Scientist: What is the target?

Colleague: A Tim44-like domain-containing protein from Halobacteroidaceae, possibly just one domain of it. The site lies mostly on beta strands, where hydrophobic and aromatic side chains sit among polar and charged ones.

Scientist: This is the target sequence: MGKENDLDKIAQTVNIWCKSLIQKDEANLKSIVNPYNFRDKEIAYKNTKLIHQEDIQYTHTEYIEHVRLLWKKRKYLQTRTRDAVTYLMKEFAIYNATLQAKIKNKNDNSVIEYNDMDASFELLKIDNQWYLSGLTNIIRINN

And this is the starting design, a 65-residue minibinder: MKKLTKEEKEKKLAELMKIVAELKEKNDDDPEIYRKAFLAAMIITGSNKEAHKKFKKYLNENLNK

Here is the predicted structure of the unmutated complex.
């Protein structure tokens, strides 16, 4: 099971991440996040102006706790990727996609839709299994 | 913060893509170089679809010499 099996497993791993956010499925999320660390980078532009940049190296446990805290404040109504392209190497992969999310703020019930985020998921192959090791997400807000 | 012009960003991407092509030809991994190259492509083009096209074009040009 060569390259195509790896491509399918990589796409499945990203899909599990998306579904886990919607379902608040911590166990499923834990199963596909790199057991050592997770790099989470976010860059936001408003009308081409950089308004936010954050680059955090989480341990496995810190990343899971981070998501748990997000679930306290948010309900992920929709999370999916579109137009994905995967660069596969021996033990590393990049999954580049448009990331779409619909998120309800639990405090005031407002809903924010992100339809065109640029996402780069980083994956590592450990013991013949693909794990998420990072995400770079670029958000562009135009009004 | 020092802003790079579009031309300077394109030059940096081209330099990164030469290194990516060399790594790929040698069947060698360097996740940081790949990440930097894709990030630059996404910033320059404004979309993942266009970034992929540019990345593929540069990769083909550097592997076919």
């Amino acid at each position: 099971m060569g390259k195509e099996n790896d491509l399918d497993k990589i796409a499945q791993t990203v899909n599990i991440w998306c579904k886990s956010l919607i379902q608040k499925d911590e166990a499923n999320l834990k199963s596909i996040v790199n057991p050592y660390n997770f790099r989470d980078k976010e860059i936001a532009y408003k009308n081409t102006k950089l308004i936010h940049q954050e680059d955090i190296q989480y341990t496995h446990t810190e990343y899971i706790e981070h998501v748990r805290l997000l679930w306290k404040k948010r309900k992920y109504l929709q999370t999916r990727t579109r137009d994905a392209v995967t660069y596969l190497m021996k033990e590393f992969a990049i999954y580049n996609a448009t990331l779409q999310a619909k998120i309800k703020n639990k405090n005031d019930n407002s809903v924010i839709e992100y339809n065109d985020m640029d996402a780069s998921f980083e994956l590592l192959k450990i013991d013949n299994q693909w794990y998420l090791s990072g995400l770079t997400n670029i958000i562009r807000i135009n009004n | 913060m020092k802003k790079l012009t579009k031309e300077e960003k394109e030059k940096k991407l081209a330099e990164l893509m030469k290194i990516v092509a060399e790594l790929k030809e040698k069947n060698d991994d360097d996740p940081e170089i790949y990440r930097k190259a894709f990030l630059a492509a996404m910033i320059i083009t404004g979309s993942n679809k266009e970034a992929h096209k540019k990345f593929k074009k540069y990769l083909n040009e550097n592997l076919n010499k």

Colleague: It meets the target mainly through its second and third helices and the loop between them. Every structure and binding effect here is computed rather than measured. Each candidate carries mutations in the binder and is compared with the incumbent, the best design so far.

Scientist: Would Tyr34Phe + His52Gln help or hurt the interaction with the target?

Colleague: Neither, really, by prediction, so the starting design stays. Tyr34, on helix 2, rests against target Met89, Phe92 and Ile94, and His52, on helix 3, against target Val85. The candidate can't be placed reliably, so its new contacts are unknown.

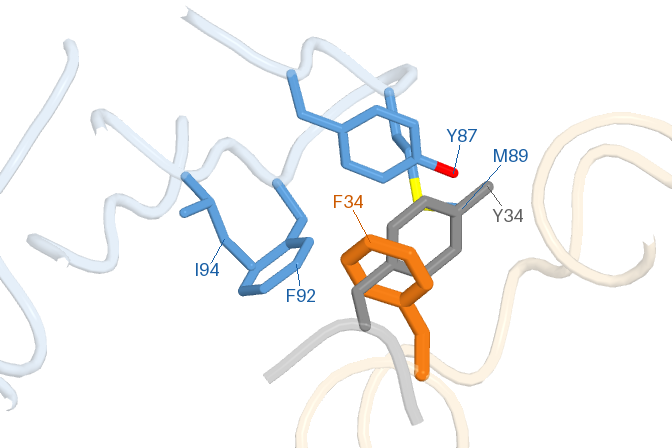
Tyr34Phe beside target Tyr87, Met89, Phe92 and Ile94, with the old side chain gray, the new one orange and target residues blue. Only one of the repeated predictions is pictured each time, with dashes for its possible hydrogen bonds; the text counts only contacts that most of the models share.

Scientist: Does binding get worse or better with Pro31Leu?

Colleague: Worse, the prediction says. Pro31, early in helix 2, leans on target Phe92. Leucine could plausibly do that too, but with its position uncertain, the contacts offer no explanation.

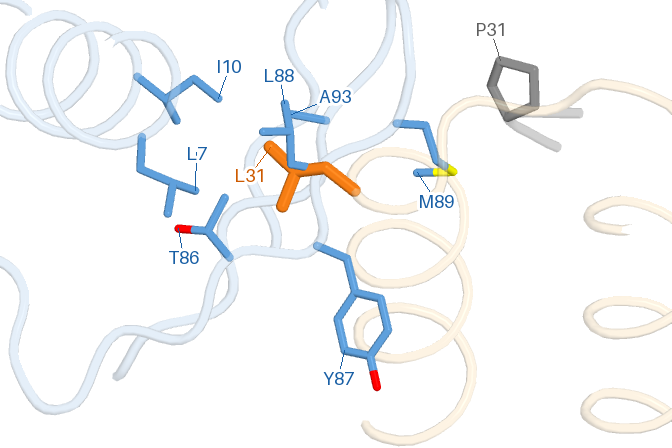
Pro31Leu overlaid on the earlier design's pose, near target Tyr87, Leu88 and Met89.

Scientist: Does Arg35His make this a better binder?

Colleague: No, a worse one in the model. Arg35, on helix 2, forms a salt bridge with target Glu122, despite the like charges of target Arg39 and Lys41 nearby. No dependable arrangement emerges for histidine, but being shorter and mostly neutral, it probably can't keep that bridge.

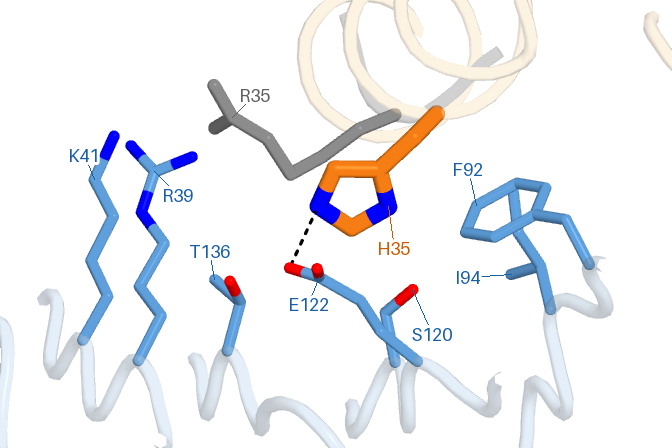
Arg35His with target Arg39, Lys41, Phe92 and Glu122.

Scientist: Is Phe38Met + Met42Tyr predicted to strengthen or weaken binding?

Colleague: Predicted to weaken it. Both sit on helix 2, Phe38 against target Tyr87, Ile94 and Asn96, and Met42 against target Asp118 and Ile138. A rigid tyrosine may fit poorly where methionine can bend, but the docking is uncertain and either mutation could be responsible.

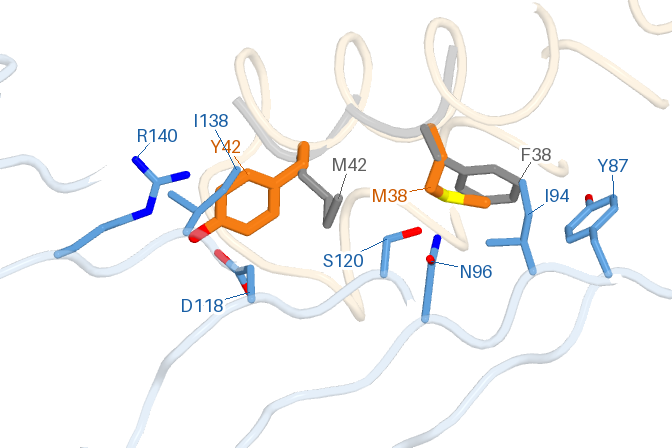
Phe38Met + Met42Tyr overlaid on the earlier design's pose, near target Tyr87, Ile94, Asn96, Asp118 and Ile138.

Scientist: Is binding impaired by Gly46Gln + His52Phe?

Colleague: Yes, it's predicted to be. Gly46, in the connecting loop, only grazes target Asp118 and Arg140. Glutamine might strain a turn that suits glycine, while phenylalanine removes the polar atoms of His52 beside target Val85. Without a trustworthy structure, I can't separate the two.

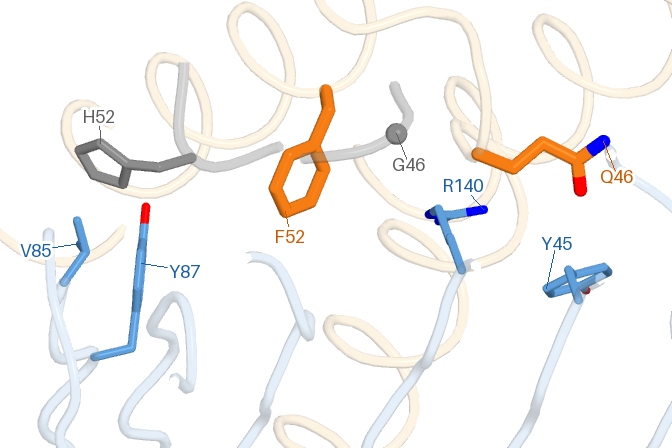
Gly46Gln + His52Phe overlaid on the earlier design's pose, near target Tyr45, Val85, Tyr87 and Arg140.

Scientist: Would Tyr34Phe + Lys53Gln help or hurt?

Colleague: Help, by prediction, and this becomes the incumbent. Phe34 keeps the contacts with target Met89, Phe92 and Ile94, a greasy patch with little apparent need for a hydroxyl. On helix 3, Lys53 has no steady partner, and Gln53 just brushes target Asp118. The binder shifts, bringing its Leu39 onto target Thr136 and its Ser47 onto target Tyr45, while its Glu32 loses a salt bridge with target Arg39. Neither mutation can take sole credit.

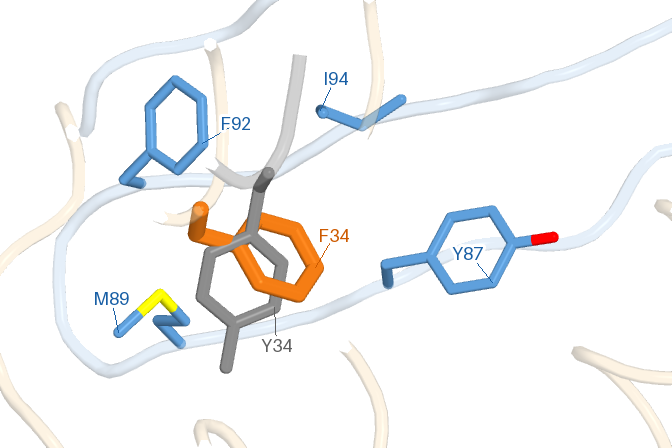
Tyr34Phe with target Tyr87, Met89, Phe92 and Ile94.

Scientist: Does binding get worse or better with Asp30Pro + Phe38Val?

Colleague: Much better, in the model, so both are carried forward. Asp30 skims target Met89, whereas Pro30 makes no lasting contact, though proline often suits the start of a helix. Val38 still meets target Tyr87 and Ile94. The binder moves again: its Met42 gains target Asn96, Asp118 and Ala119, and its Pro31 leaves target Phe92. The smaller valine may let the helix settle closer, but proline could contribute too.

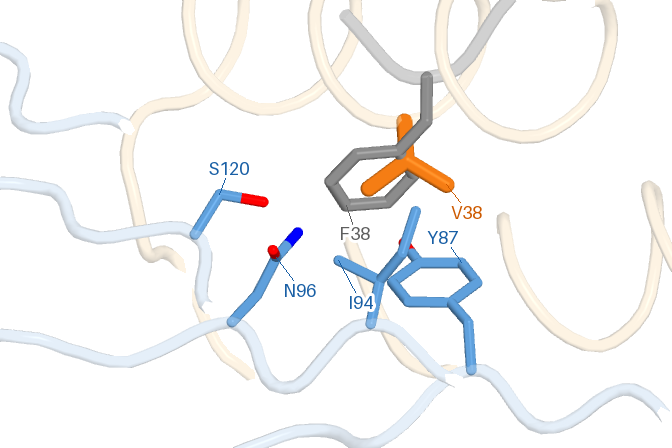
Phe38Val with target Tyr87, Ile94, Asn96 and Ser120.

Scientist: Does Met42His + Lys56Phe make it a better binder?

Colleague: No, a far worse one by prediction. His42 hydrogen-bonds to target Asn96, but loses methionine's contact with target Ala119 and its backbone bond to target Arg140. On helix 3, Lys56 lies along target Val85 and Tyr87 and bonds to the backbone of target Thr86. Phe56 touches target Tyr87 and Leu88 but can't make that bond. Either loss could matter.

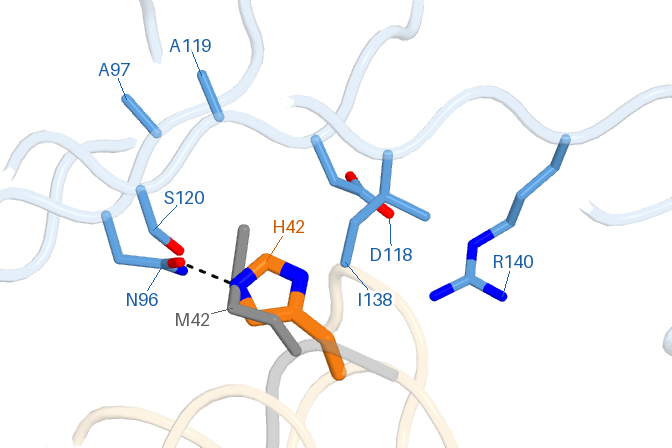
Met42His with target Asn96, Asp118, Ala119, Ile138 and Arg140.

Scientist: Is Met42Gly predicted to strengthen or weaken binding?

Colleague: Predicted to weaken it greatly, with no clear docking. Glycine removes the side chain lying across target Asn96, Asp118 and Ala119. That probably leaves a gap and loosens helix 2 as well.

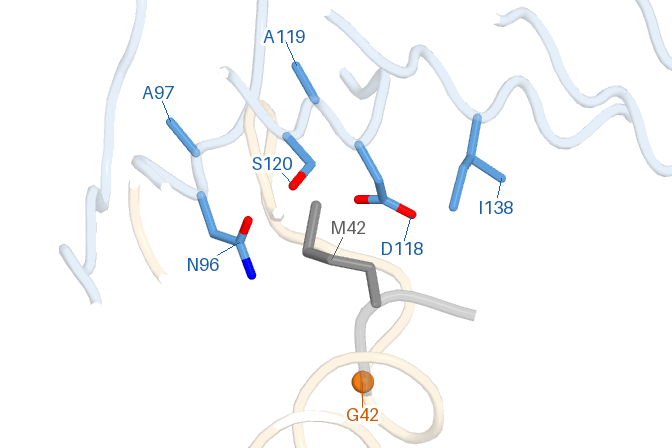
Met42Gly overlaid on the earlier design's pose, near target Asn96, Asp118, Ala119 and Ile138.

Scientist: Is binding impaired by Val38His?

Colleague: Yes, severely, in the prediction. Val38 nestles against target Tyr87 and Ile94. The candidate's placement is unreliable, but I infer that a larger, polar ring is hard to fit there in the incumbent's arrangement.

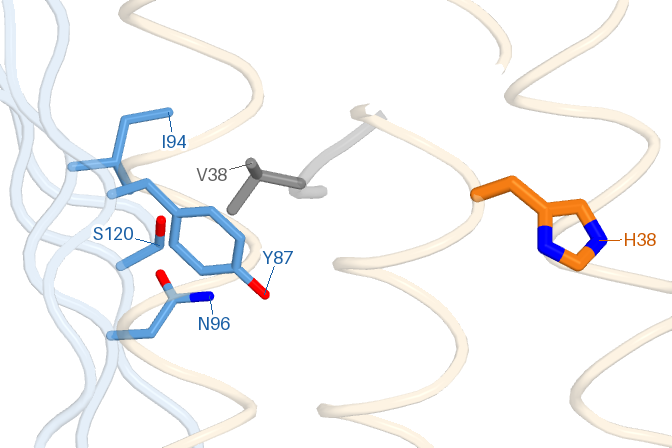
Val38His overlaid on the earlier design's pose, near target Tyr87, Ile94 and Asn96.

Scientist: Would Arg35Pro + Ser47Asp help or hurt?

Colleague: Hurt badly, by prediction, and no credible complex emerges. Proline gives up the salt bridge to target Glu122 and probably distorts helix 2. Ser47, in the loop, hydrogen-bonds to target Thr98 and Asp118, so aspartate would put one negative charge beside another. Either could be enough.

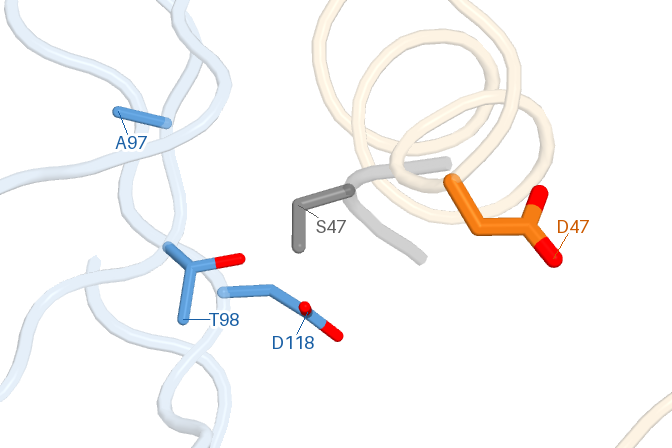
Ser47Asp overlaid on the earlier design's pose, near target Ala97, Thr98 and Asp118.

Scientist: Does binding get worse or better with Arg35Val + Ser47Gln?

Colleague: Much worse, the model says, and the binder's position is again uncertain. Valine can't pair with target Glu122. Glutamine is neutral, but may be too long to reproduce serine's close bonds to target Thr98 and Asp118. The blame can't be divided.

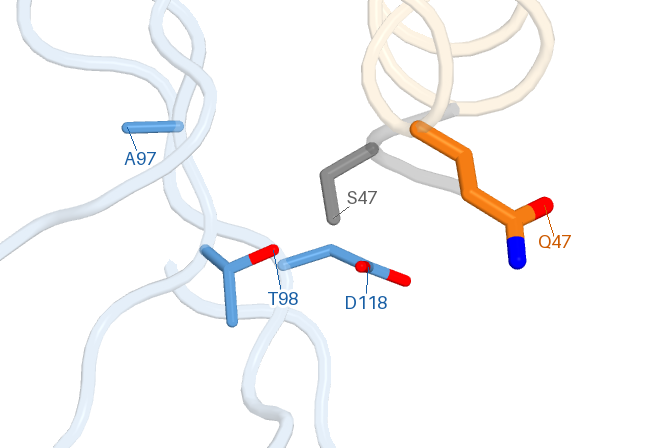
Ser47Gln overlaid on the earlier design's pose, near target Ala97, Thr98 and Asp118.

Scientist: Does Met1Trp + Arg35Ile make it a better binder?

Colleague: No, it's predicted to be worse. Met1, at the binder's N-terminus, touches target Arg140, while Trp1 finds no regular partner. Ile35 still meets target Phe92 and Glu122, but without the salt bridge. That fits the other replacements of Arg35 and suggests its charge matters, though Trp1 may share the cost.

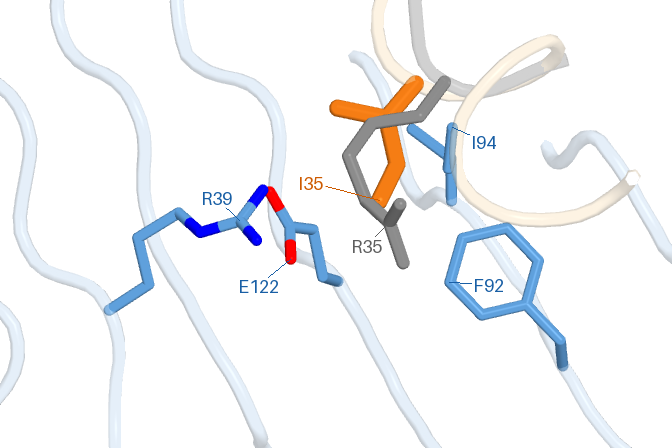
Arg35Ile with target Arg39, Phe92, Ile94 and Glu122.

Scientist: Is His52Gln predicted to strengthen or weaken binding?

Colleague: Predicted to strengthen it, making a new incumbent. His52 lies against target Val85 and Tyr87 and hydrogen-bonds to the latter. Gln52 keeps the Val85 contact and the Tyr87 bonds, and adds a bond to target Asn96. Its flexible amide seems able to link both partners. Paired with Tyr34Phe in the starting design it brings no gain, so the surroundings probably matter.

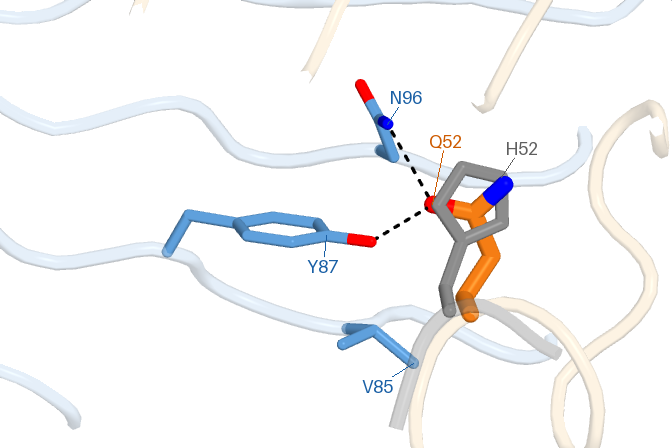
His52Gln with target Val85, Tyr87 and Asn96.

Scientist: Is binding impaired by Pro31Ala + Met42Phe?

Colleague: Yes, in the model. Pro31 only brushes target Met89, and Ala31 is similarly faint against target Met89 and Phe92. Phe42 keeps most of methionine's partners, trading target Ala97 for Ser120. Elsewhere, the binder's Phe34 loses target Phe92, and its Gln52 loses the backbone bond to target Tyr87. The stiff ring may nudge its neighbors aside, though it isn't tested alone.

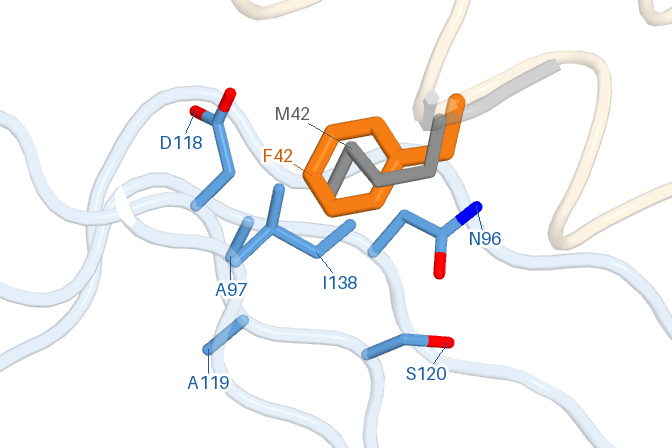
Met42Phe with target Asn96, Ala97, Asp118, Ser120 and Ile138.

Scientist: Would Ala41Pro help or hurt?

Colleague: Hurt a great deal, by prediction, leaving no convincing complex. Ala41 makes only glancing contact with target Tyr87, but sits within helix 2 between Val38 and Met42. Proline lacks the backbone hydrogen a helix needs, so it probably disrupts their support.

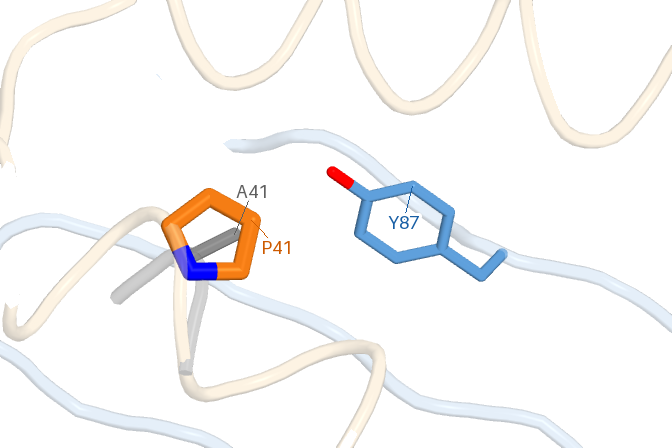
Ala41Pro overlaid on the earlier design's pose, beside target Tyr87.

Scientist: Does binding get worse or better with Met1Phe + Lys49His?

Colleague: Worse, the prediction says. In the incumbent, Met1 touches target Asp83 and makes a backbone bond to target Asp116, whereas Phe1 lies against target Arg140. Lys49, on helix 3, also meets target Asp83. His49 keeps that contact, adding a bond to its backbone and a contact with target Val85. Losing positive charge near the aspartate may outweigh those gains, or the moved terminus may be responsible.

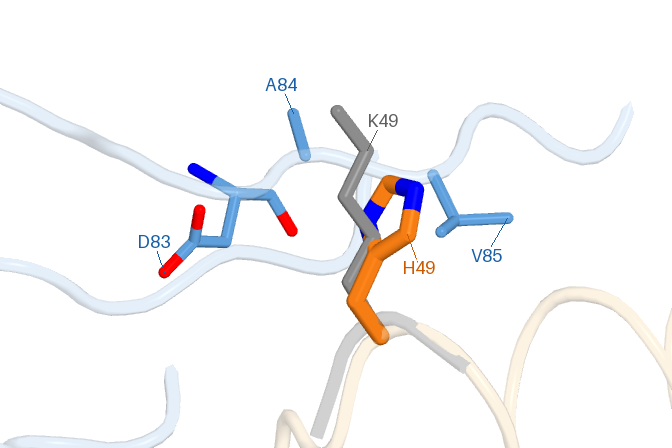
Lys49His with target Asp83, Ala84 and Val85.

Scientist: Does Val38Thr make it a better binder?

Colleague: No, it's predicted to be about the same, so valine stays. Threonine has a similar branched shape, keeps target Tyr87 and Ile94, and adds a backbone bond to target Asn96. Set beside histidine, this suggests that size and shape matter more here than being strictly nonpolar.

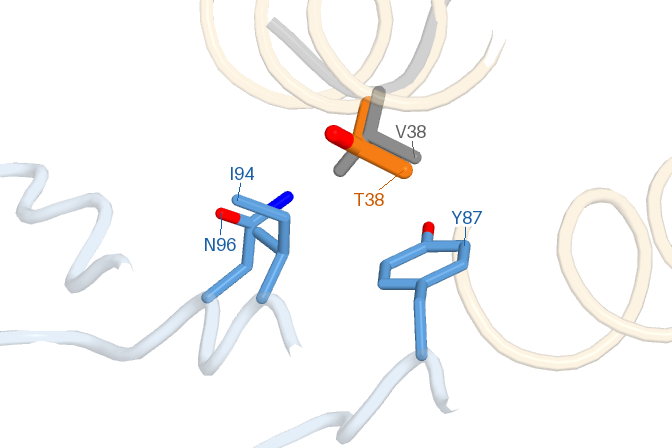
Val38Thr with target Tyr87, Ile94 and Asn96.

Scientist: Is Pro31Leu predicted to strengthen or weaken binding to the target in the present incumbent?

Colleague: Predicted to strengthen it, and it's kept. Pro31 only skims target Met89, while Leu31 reaches target Phe92, and the binder's Phe34 gains target Leu88. In the starting design, where this mutation fares worse, proline already touches Phe92. After the binder's shifts, a longer hydrophobic side chain seems to restore that contact.

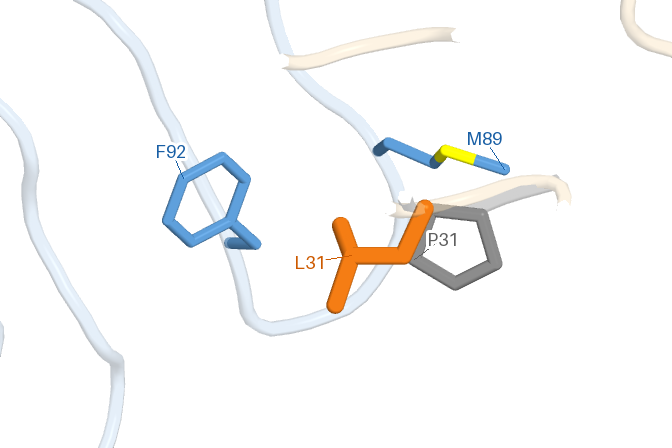
Pro31Leu with target Met89 and Phe92.

Scientist: Which design is best overall?

Colleague: That last candidate, carrying Asp30Pro + Pro31Leu + Tyr34Phe + Phe38Val + His52Gln + Lys53Gln. Its predicted binding is far better than the starting design's, and its interface is modelled with confidence.

Its sequence is: MKKLTKEEKEKKLAELMKIVAELKEKNDDPLEIFRKAVLAAMIITGSNKEAQQKFKKYLNENLNK

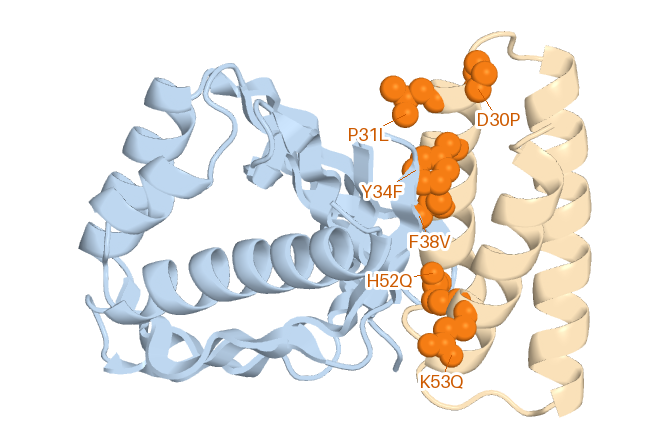
The whole final complex, with the target pale blue, the binder pale orange and side chains that differ from the start as orange spheres.

Scientist: So what does this target want from a binder?

Colleague: The predictions favor an unbroken helix 2 that lays hydrophobic side chains over the strands. That means Leu31 on target Phe92, Phe34 across target Tyr87, Leu88, Met89, Phe92 and Ile94, and a small branched valine or threonine at binder position 38. At position 42 they favor flexible methionine, spanning target Asn96, Ala97, Asp118, Ala119 and Ile138.

Around that core, they favor polar groups of the right reach: the binder's Arg35 for target Glu122, Ser47 for target Thr98 and Asp118, Gln52 for target Tyr87 and Asn96, and Lys56 for the backbone of target Thr86. The evidence for Ser47 and Lys56 is softer, since they change only alongside other mutations.

They disfavor proline within helix 2 beyond its first turn, histidine at 38, glycine at 42 and losing the charge at 35, and probably also rings at 42 and larger or acidic residues at 47. These preferences can depend on how the binder sits, so a mutation that fails in one design may deserve another try once the binder has moved.